# Fitting an antibody to a HigA antitoxin

A methionine, with its flexible, greasy side chain, sits at the center of this site on a HigA family addiction module antitoxin from Coriobacteriaceae. The binder is an antibody Fv. Every structure here, and every effect on binding, comes from a computer model's assessment of the interface, with nothing measured.

Target: MSGLSISAQLQRGDSQLAPVTPGEPLVEELLVPMGVSQHRLAQEAGIPERRINRMVLSQCPVTADIDFRLCRFFGLSDGYWLRAQAVYDVDAA

Starting design: VH: QVHLVQSGAEVKKPGASVKVSCKASGYNFTRRALHWVRQAPGQRLEWMGWILPSLGITRYSQKFQDRVTITRDTSASTAYMELSSLRSEDTAVYYCALLNVDEGIPSLDIWGQGTMVTVSS VL: DIVMTQSPDSLAVSLGERATINCKSSQNVDYNNNGNDLLAWYQQKPGQPPKLLFYWASTRYSGVPDRFSGSGSGTDFTLTISSLQAEDVAVYYCHQQDGLLSTFGGGTKVEIK

Here is the predicted structure of the unmutated complex.
Amino acid sequence: MSGLSISAQLQRGDSQLAPVTPGEPLVEELLVPMGVSQHRLAQEAGIPERRINRMVLSQCPVTADIDFRLCRFFGLSDGYWLRAQAVYDVDAA
Amino acid sequence: QVHLVQSGAEVKKPGASVKVSCKASGYNFTRRALHWVRQAPGQRLEWMGWILPSLGITRYSQKFQDRVTITRDTSASTAYMELSSLRSEDTAVYYCALLNVDEGIPSLDIWGQGTMVTVSS
Amino acid sequence: DIVMTQSPDSLAVSLGERATINCKSSQNVDYNNNGNDLLAWYQQKPGQPPKLLFYWASTRYSGVPDRFSGSGSGTDFTLTISSLQAEDVAVYYCHQQDGLLSTFGGGTKVEIK
């Protein structure tokens, strides 16, 4: 169970815990605390809801377009989600 | 026990700024959005904005967006609301409140005790 | 912004009688399109912060007495106190939040007749 921010995930380094997908902090550390559903996120960010669902389930990688739209919605620096994906890809290998 | 404690009452002159603090305890500070709501004497509740403490993400009411800044210090589990260019109509009790996320309940279940801010010449 | 309109502004009810408070939103508040209206009710007594009574329009928050009930959907909502007690004298607010922005109704003051 991830309760860690994406920043904390990126700084932990060692994989003593199971790899954390980008979808886990999206849901656990942003959407749930904000009270925003994946449906509402899809509407506001201009991303098909199915695409959000697949990202959360780790069924597709974060793309540059998805990263851009999520970063604009949340007010995060460009590449935030791409970096989270890269950390996950390394840990899962 | 989840608990919010706000800073004490303030008296300010028009044109000044006020910064109210809200110290949280009893839960993971980063897991719940923290809202600010004010109430002028005898008036309705007015929502001002919220902060998501993990990353400092905020949203503001359109009415206040030009004058309000909500921040936090995660190491101190404390949120702040700063209102600038104060006017007499900003005289109010300012509350912090937590969005309940347990079991997906999207409602403000825990409230601070309130901070009276009086703006007078 | 979504407007939340409460009626009446105030109401006086005899002890043991029914109090009915209405709230109308300018837009449908089922923002997630899942049947859960993002509508809450709060009670506020003088000198105290508000207390949550209901969320999702009709779901009772922990510790709220059975005499309170919430109902309605879409844009029209009702808070009912089936048998008013002295400790129920308060101002009652409806509240919507869409995950991004939030609005309170104007409040309904309930007094003993």
């Amino acid at each position: 169970m991830s309760g860690l921010s994406i920043s904390a995930q990126l700084q932990r380094g060692d994989s003593q815990l199971a790899p954390v997908t980008p979808g886990e902090p999206l849901v656990e550390e942003l959407l749930v605390p904000m009270g925003v559903s994946q449906h509402r996120l899809a509407q506001e960010a201009g991303i098909p809801e199915r695409r959000i669902n697949r990202m959360v389930l780790s069924q597709c990688p974060v793309t540059a377009d998805i990263d851009f739209r999520l970063c604009r919605f949340f007010g995060l620096s460009d590449g935030y989600w791409l970096r989270a994906q890269a950390v996950y890809d390394v840990d899962a290998a | 026990q989840v608990h919010l404690v706000q800073s004490g009452a303030e008296v300010k002159k028009p044109g000044a700024s006020v910064k109210v603090s809200c110290k949280a305890s009893g839960y993971n500070f980063t897991r719940r959005a923290l809202h600010w709501v004010r109430q002028a004497p005898g008036q309705r509740l007015e929502w001002m904005g919220w902060i998501l403490p993990s990353l400092g993400i905020t949203r503001y009411s359109q009415k206040f967006q030009d004058r309000v800044t909500i921040t936090r210090d995660t190491s101190a589990s404390t949120a702040y609301m700063e209102l600038s260019s104060l006017r007499s109509e900003d005289t109010a009790v300012y509350y912090c409140a937590l969005l309940n996320v347990d079991e997906g309940i999207p409602s403000l279940d825990i409230w601070g005790q309130g901070t009276m801010v009086t703006v007078s010449s | 912004d979504i407007v939340m309109t409460q009626s009446p502004d105030s109401l006086a009810v005899s002890l043991g009688e029914r109090a009915t408070i209405n709230c109308k939103s300018s837009q449908n508040v089922d923002y997630n399109n899942n049947g859960n209206d993002l509508l809450a009710w709060y009670q506020q007594k003088p000198g105290q912060p508000p207390k949550l009574l209901f969320y999702w329009a009709s779901t009772r928050y922990s510790g709220v007495p059975d005499r309170f009930s919430g109902s309605g959907s879409g844009t029209d909502f009702t808070l009912t106190i089936s048998s008013l007690q002295a400790e129920d004298v308060a101002v009652y607010y409806c509240h919507q939040q869409d995950g991004l922005l939030s609005t309170f109704g104007g409040g309904t003051k309930v007094e003993i007749k």

Numbering is sequential along each chain. Antibody residues are marked heavy or light, and all others are the target's. Initially, heavy W50, L52 and L99 surround that methionine, M34, while light D98 pairs with R40. Each step starts from the running best.

## 1. What does heavy L55Y do?

Heavy L55, in CDR-H2, rests against L76 and Y80. The mutation is predicted to be neutral and is set aside. Tyrosine hydrogen-bonds to E29 and reaches G3, L4 and L30, but giving up Y80 may offset this.

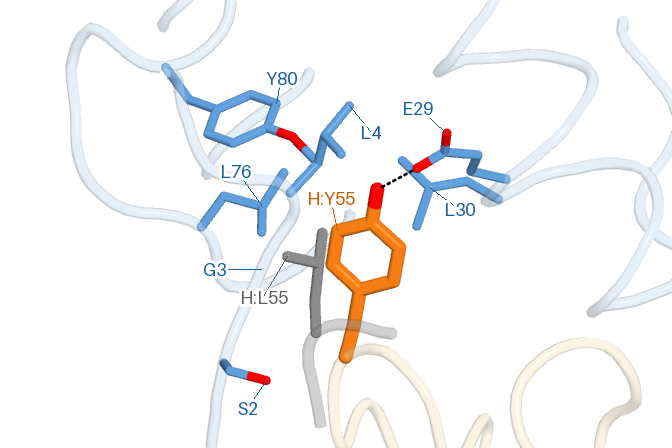
Heavy L55Y near E29, L30, L76 and Y80, with the old side chain gray, the new one orange and target residues blue. Each close-up shows one of several predicted models, with close polar atoms joined by dashes; the text goes by what most predictions agree on, which may be fewer bonds.

## 2. How does heavy T30R fare?

Heavy T30, in CDR-H1, has no lasting target contact. Arginine is predicted to be harmless but no help, and is not kept. It finds no partner either.

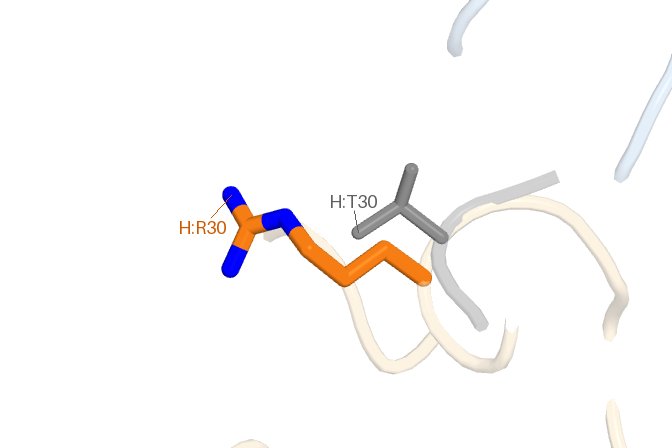
Heavy T30R, with no target residue close enough to draw.

## 3. What about heavy I105R?

Heavy I105, in CDR-H3, also lacks a steady contact. This mutation is predicted to improve binding and enters the running best. Arginine doesn't engage the target either, so the contacts leave the gain unexplained.

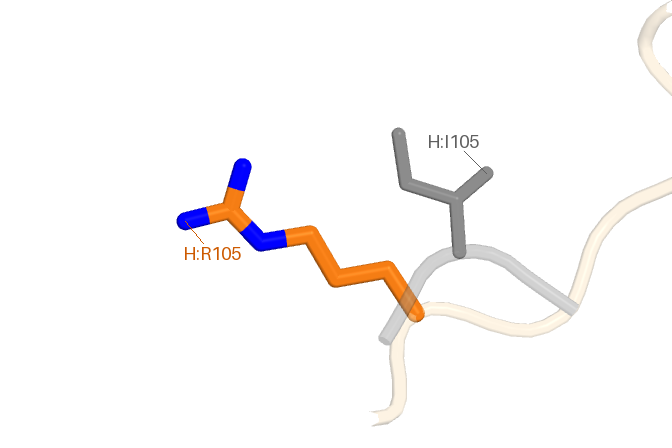
Heavy I105R, with no target residue nearby to show.

## 4. Does heavy S54N change anything?

Heavy S54, in CDR-H2, grazes E29. The swap is computed to make little difference and is dropped. Asparagine only brushes L4 and E29, probably too lightly to matter.

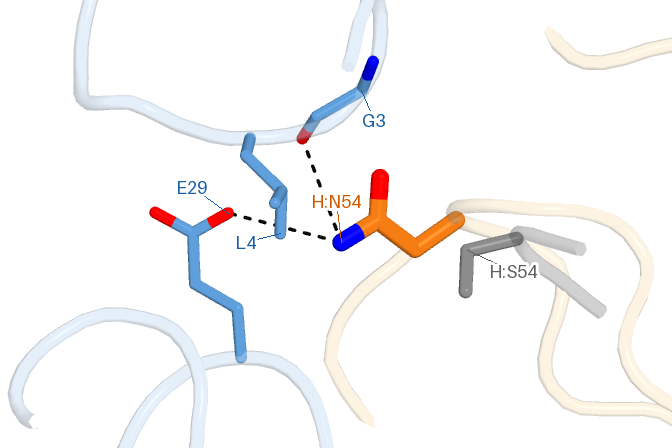
Heavy S54N beside G3, L4 and E29.

## 5. How do heavy R31V, heavy L55I and light D98Y combine?

Heavy R31 skims E28, E29 and P33, heavy L55 now leans on L4, and light D98, in CDR-L3, forms a salt bridge with R40. The trio is computed to be strongly unfavorable and is discarded. Valine grazes P33 and isoleucine adds L30 and F74, but tyrosine hardly meets R40. The lost charge pair is a plausible cause, though light N32 also loses its hydrogen bond to S37.

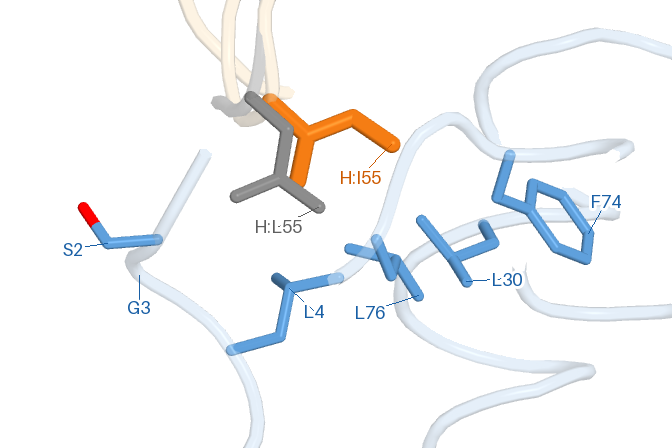
Heavy L55I among L4, L30, F74 and L76.

## 6. What follows from heavy L52F, heavy R59P and light Y31L?

Heavy L52 nestles against L30, P33 and M34, heavy R59 hydrogen-bonds to the F73 backbone, and light Y31 brushes H39 and R40. The set is predicted to impair binding severely and is rejected. The model cannot place the antibody reliably. Proline cannot supply arginine's hydrogen bond and may distort CDR-H2, but any of the three could contribute.

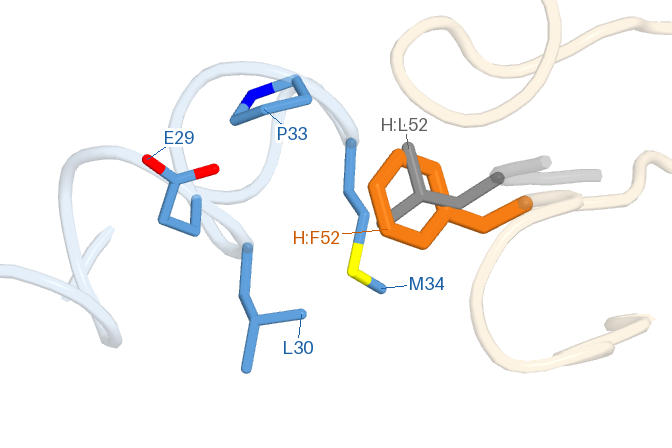
Heavy L52F with E29, L30, P33 and M34.

## 7. And heavy L52F with light D98E and L100H?

Heavy L52 covers the M34 patch, light D98 pairs with R40, and light L100 lies against V36, R40, E44 and F73. These mutations are predicted to be highly deleterious and are left behind. No dependable binding arrangement emerges. Glutamate preserves the charge, so altered reach or disturbed leucine packing may be responsible.

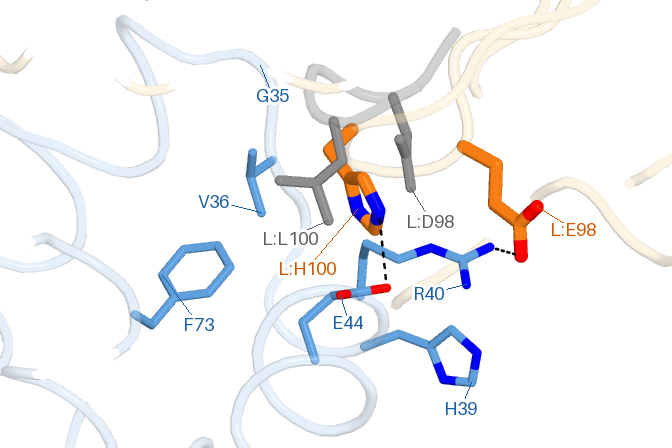
Light L100H and D98E near V36, R40, E44 and F73.

## 8. What does heavy R32K do?

Heavy R32, in CDR-H1, just reaches P33. Lysine is predicted to be neutral, so the running best stands. It makes no steady contact, and heavy A33 and L99 lose their hold on P33 and M34. Light N32 settles against S37, perhaps compensating.

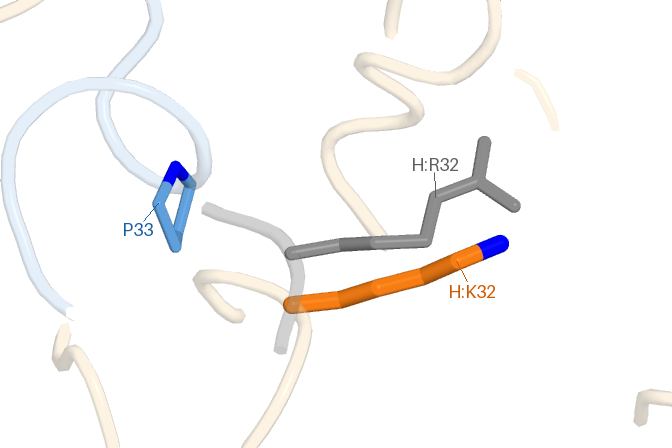
Heavy R32K beside the target's P33.

## 9. How do heavy R32M, R59M and V101W fare?

Heavy R32 grazes P33, heavy R59 holds F73, and heavy V101, in CDR-H3, sits on V32 and P33. The combination is computed to be unfavorable and is not kept. Neither methionine engages the target, and tryptophan contacts V32 and G35. The antibody shifts, possibly to accommodate that ring, gaining a salt bridge to E28 but losing contacts with P33, M34 and F74.

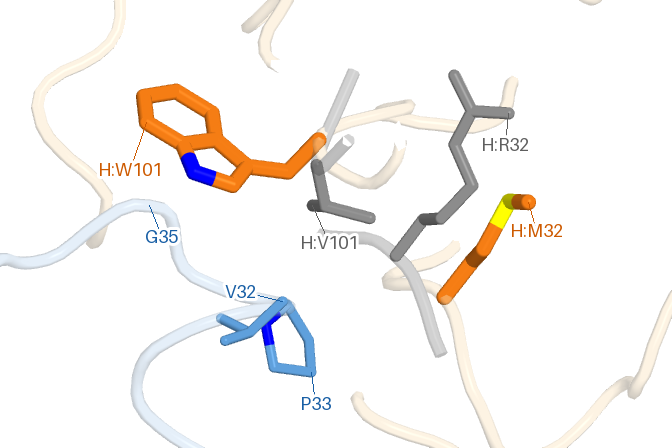
Heavy V101W and R32M near V32, P33 and G35.

## 10. What about heavy L52R with light G99D and L100F?

Both leucines pack against the target, heavy L52 around M34 and light L100 between V36 and F73, while light G99 skims M34, G35 and V36. A large loss of binding is predicted, and the set is dropped. The antibody's placement becomes uncertain. Two new charges beside nonpolar surface may be costly, as may the bulkier phenylalanine.

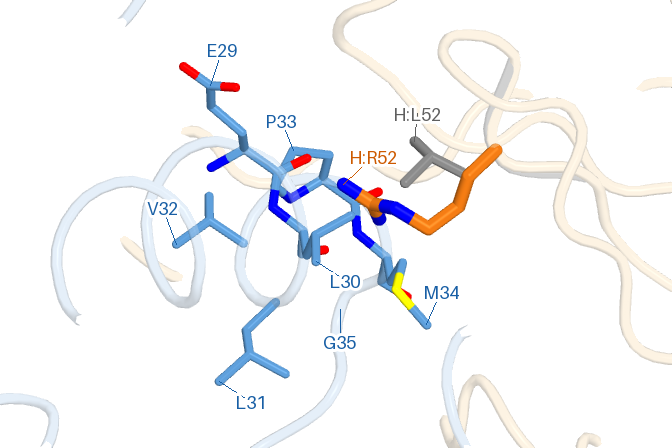
Heavy L52R, overlaid on the earlier design's pose, near L30, P33 and M34.

## 11. What comes of heavy R31K, heavy E103N and light N33D?

Heavy R31 brushes E28, E29 and P33, while heavy E103 and light N33 have no steady partners. Together the mutations are predicted to be beneficial, and all join the running best. Lysine forms a salt bridge with E29, and aspartate lies against S37 and Q38, hydrogen-bonding to the Q38 backbone. Asparagine stays unengaged. Light Y31 gains H39 as light N32 loses its bond to S37. The new polar contacts probably help, though their shares cannot be separated.

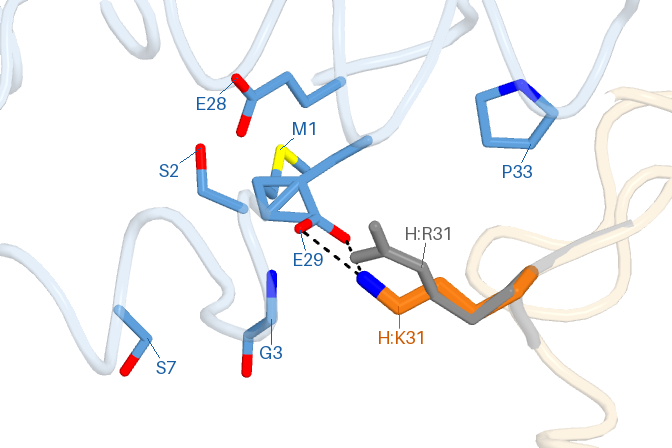
Heavy R31K near E28, E29 and P33.

## 12. Does light D30H change anything?

Light D30, in CDR-L1, skims S37, H39 and R40. Histidine is computed to leave binding about level and is set aside. It rests on R40 and light L100 picks up V36, but light D98 loses a backbone hydrogen bond to R40, apparently an even trade.

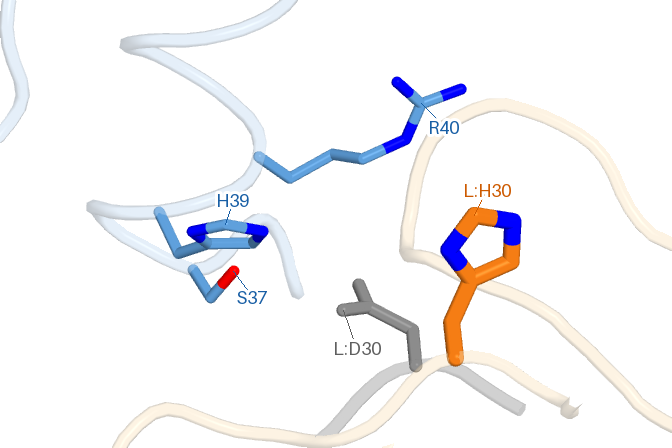
Light D30H beside S37, H39 and R40.

## 13. How do heavy L52N, light N32T and light D33H combine?

Heavy L52 covers L30, P33 and M34, light N32 grazes S37, and light D33 holds S37 and Q38. The set is predicted to be very harmful and is discarded. The antibody shifts, with asparagine bonding to the E29 backbone, threonine still grazing S37 and histidine meeting H39. One hydrogen bond probably cannot replace leucine's packing and the lost grip on Q38.

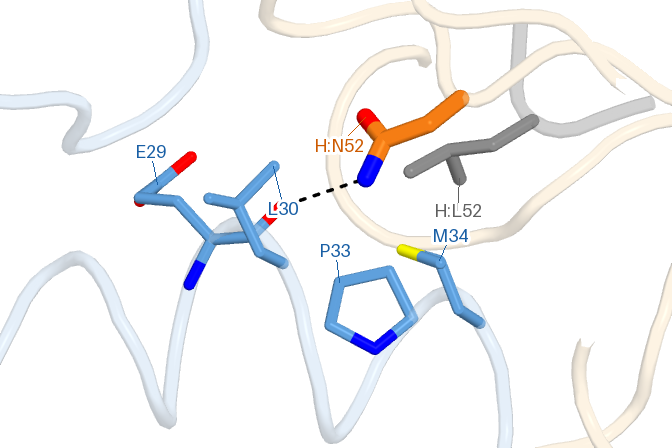
Heavy L52N with E29, L30, P33 and M34.

## 14. What do heavy W50L, heavy V101I and light G99N do?

Heavy W50 presses on M34, heavy V101 sits on V32 and P33, and light G99 skims M34 through V36. The mutations are predicted to impair binding and go no further. Isoleucine keeps valine's contacts, but leucine scarcely reaches M34, a likely cost. Asparagine bonds to E44, while neighboring light-chain contacts with S37, R40 and E44 slip.

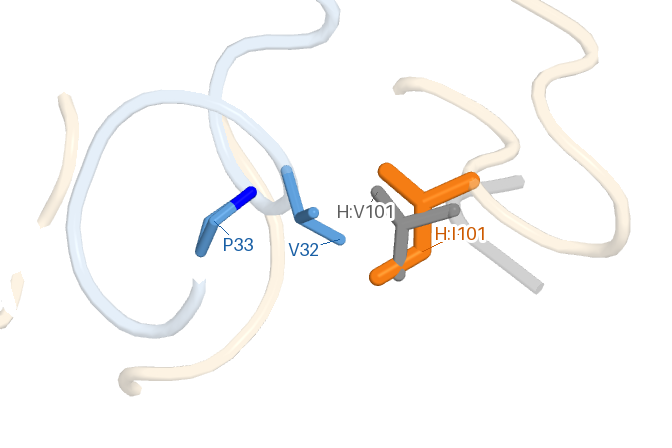
Heavy V101I against V32 and P33.

## 15. What about heavy A33P, L52F and L99F?

Heavy A33 shares a backbone hydrogen bond with the target's P33, and heavy L52 and L99 flank M34. This set is computed to be unfavorable and is not adopted. Both phenylalanines still meet M34, and the new proline touches P33 but has no backbone NH to donate. That missing bond may explain the decline, as may lost packing on V32, S37 and H39.

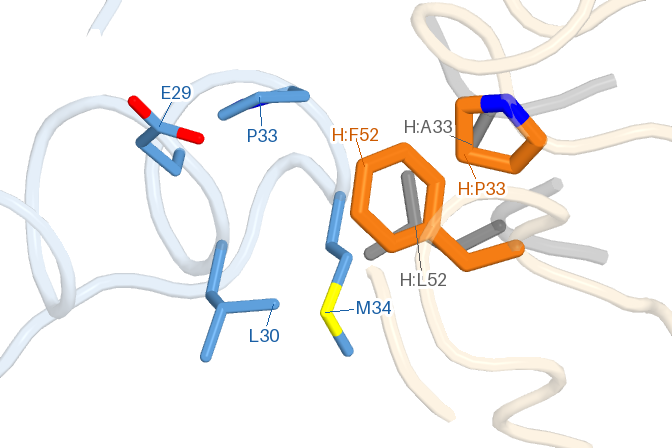
Heavy L52F and A33P near L30, P33 and M34.

## 16. How does heavy L99F fare with light Y31E and L100K?

Heavy L99 touches M34, light Y31 rests on H39, and light L100 contacts R40, E44 and F73. The trio is predicted to be strongly deleterious and is dropped. Phenylalanine spreads across P33 to G35, glutamate merely brushes S37, and salt bridges link the lysine to E44 and light D30 to R40. These seem poor compensation for lost packing on H39 and F73 and lost backbone bonds to P33 and Q38.

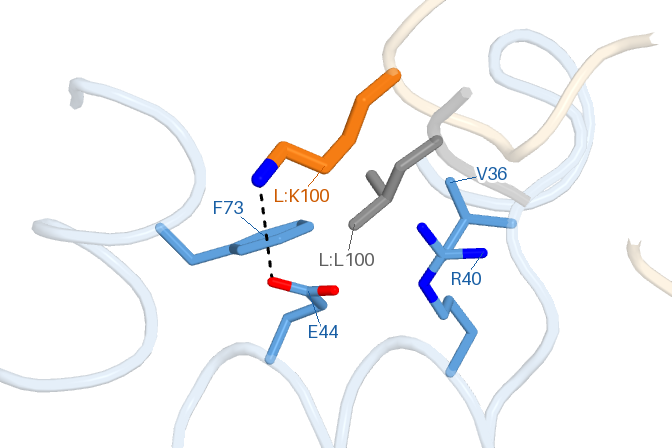
Light L100K with V36, R40, E44 and F73.

## 17. And heavy A33D with light Y31W and N32W?

Heavy A33 bonds to the P33 backbone, light Y31 lies on H39, and light N32 grazes S37. The computed effect is sharply unfavorable, so the running best stays. The model finds no convincing complex. A charge beside P33 and M34 could be responsible, or two tryptophans could crowd CDR-L1.

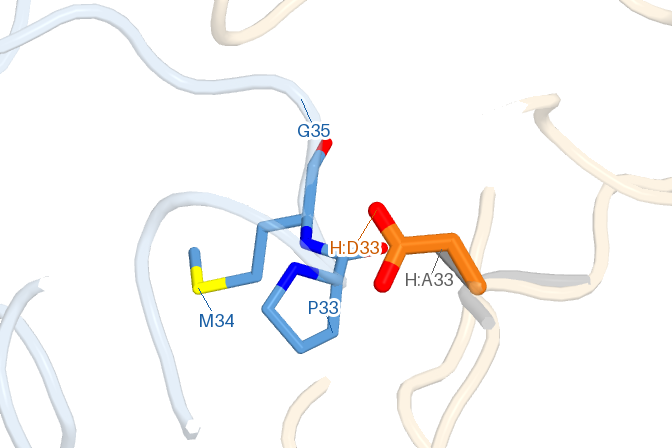
Heavy A33D, overlaid on the earlier design's pose, beside P33, M34 and G35.

## 18. What comes of heavy L55Y with light D30H and L101S?

Heavy L55 touches L76, light D30 skims S37, H39 and R40, and light L101 has no steady contact. The combination is predicted to be helpful and becomes the running best. Tyrosine hydrogen-bonds to E29 and Y80 while packing against L30 and L76. Histidine bonds to R40, which serine just reaches. Light D33 gains a bond to the H39 backbone as light D98 loses its backbone bond to R40. Heavy L55Y and light D30H were each neutral alone, so the gain may depend on their pairing, the serine or the changed background.

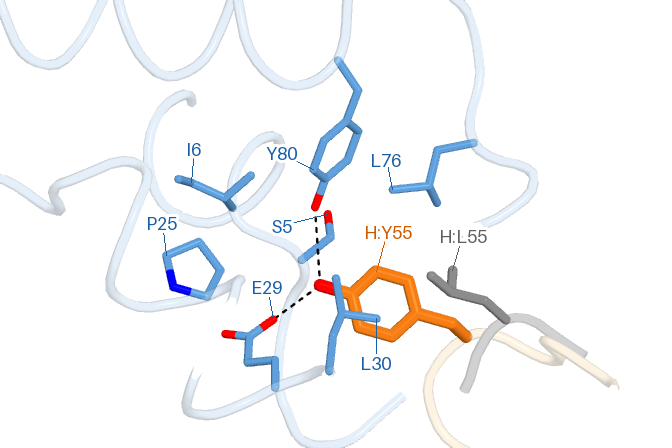
Heavy L55Y among E29, L30, L76 and Y80.

## What does this target want?

The best design carries heavy R31K, L55Y, E103N and I105R with light D30H, N33D and L101S. It is predicted to bind far better than the start, with moderate confidence in the modelled interface.

Final design: VH: QVHLVQSGAEVKKPGASVKVSCKASGYNFTKRALHWVRQAPGQRLEWMGWILPSYGITRYSQKFQDRVTITRDTSASTAYMELSSLRSEDTAVYYCALLNVDNGRPSLDIWGQGTMVTVSS VL: DIVMTQSPDSLAVSLGERATINCKSSQNVHYNDNGNDLLAWYQQKPGQPPKLLFYWASTRYSGVPDRFSGSGSGTDFTLTISSLQAEDVAVYYCHQQDGLSSTFGGGTKVEIK

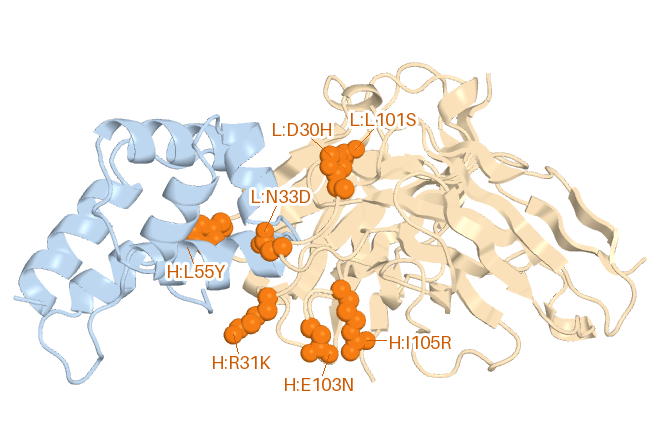
The final complex, target pale blue and antibody pale orange, with side chains changed from the start as orange spheres.

The predictions favor nonpolar cover for L30, V32, P33 and M34, supplied by heavy W50, L52, L99 and V101, with a small heavy A33 keeping its backbone bond to P33. At the edge, tyrosine at heavy 55 can offer both packing and hydrogen bonds to the E29 and Y80 region.

From S37 to R40, they favor mostly polar partners: light D98 for a salt bridge, light H30 and D33 for hydrogen bonds, and the ring of light Y31 against H39. Light D33 does lie near the like-charged E49. Light L100 supplies aliphatic packing across V36, R40, E44 and F73. Heavy R105 also helps in the model, without an evident contact.

The predictions argue against adding charge or bulk around M34, or trading packing for an isolated polar bond. Every variant replacing heavy A33, heavy L52, light Y31, light D98 or light L100 fares worse, though always alongside other mutations, so the case for each position remains an inference.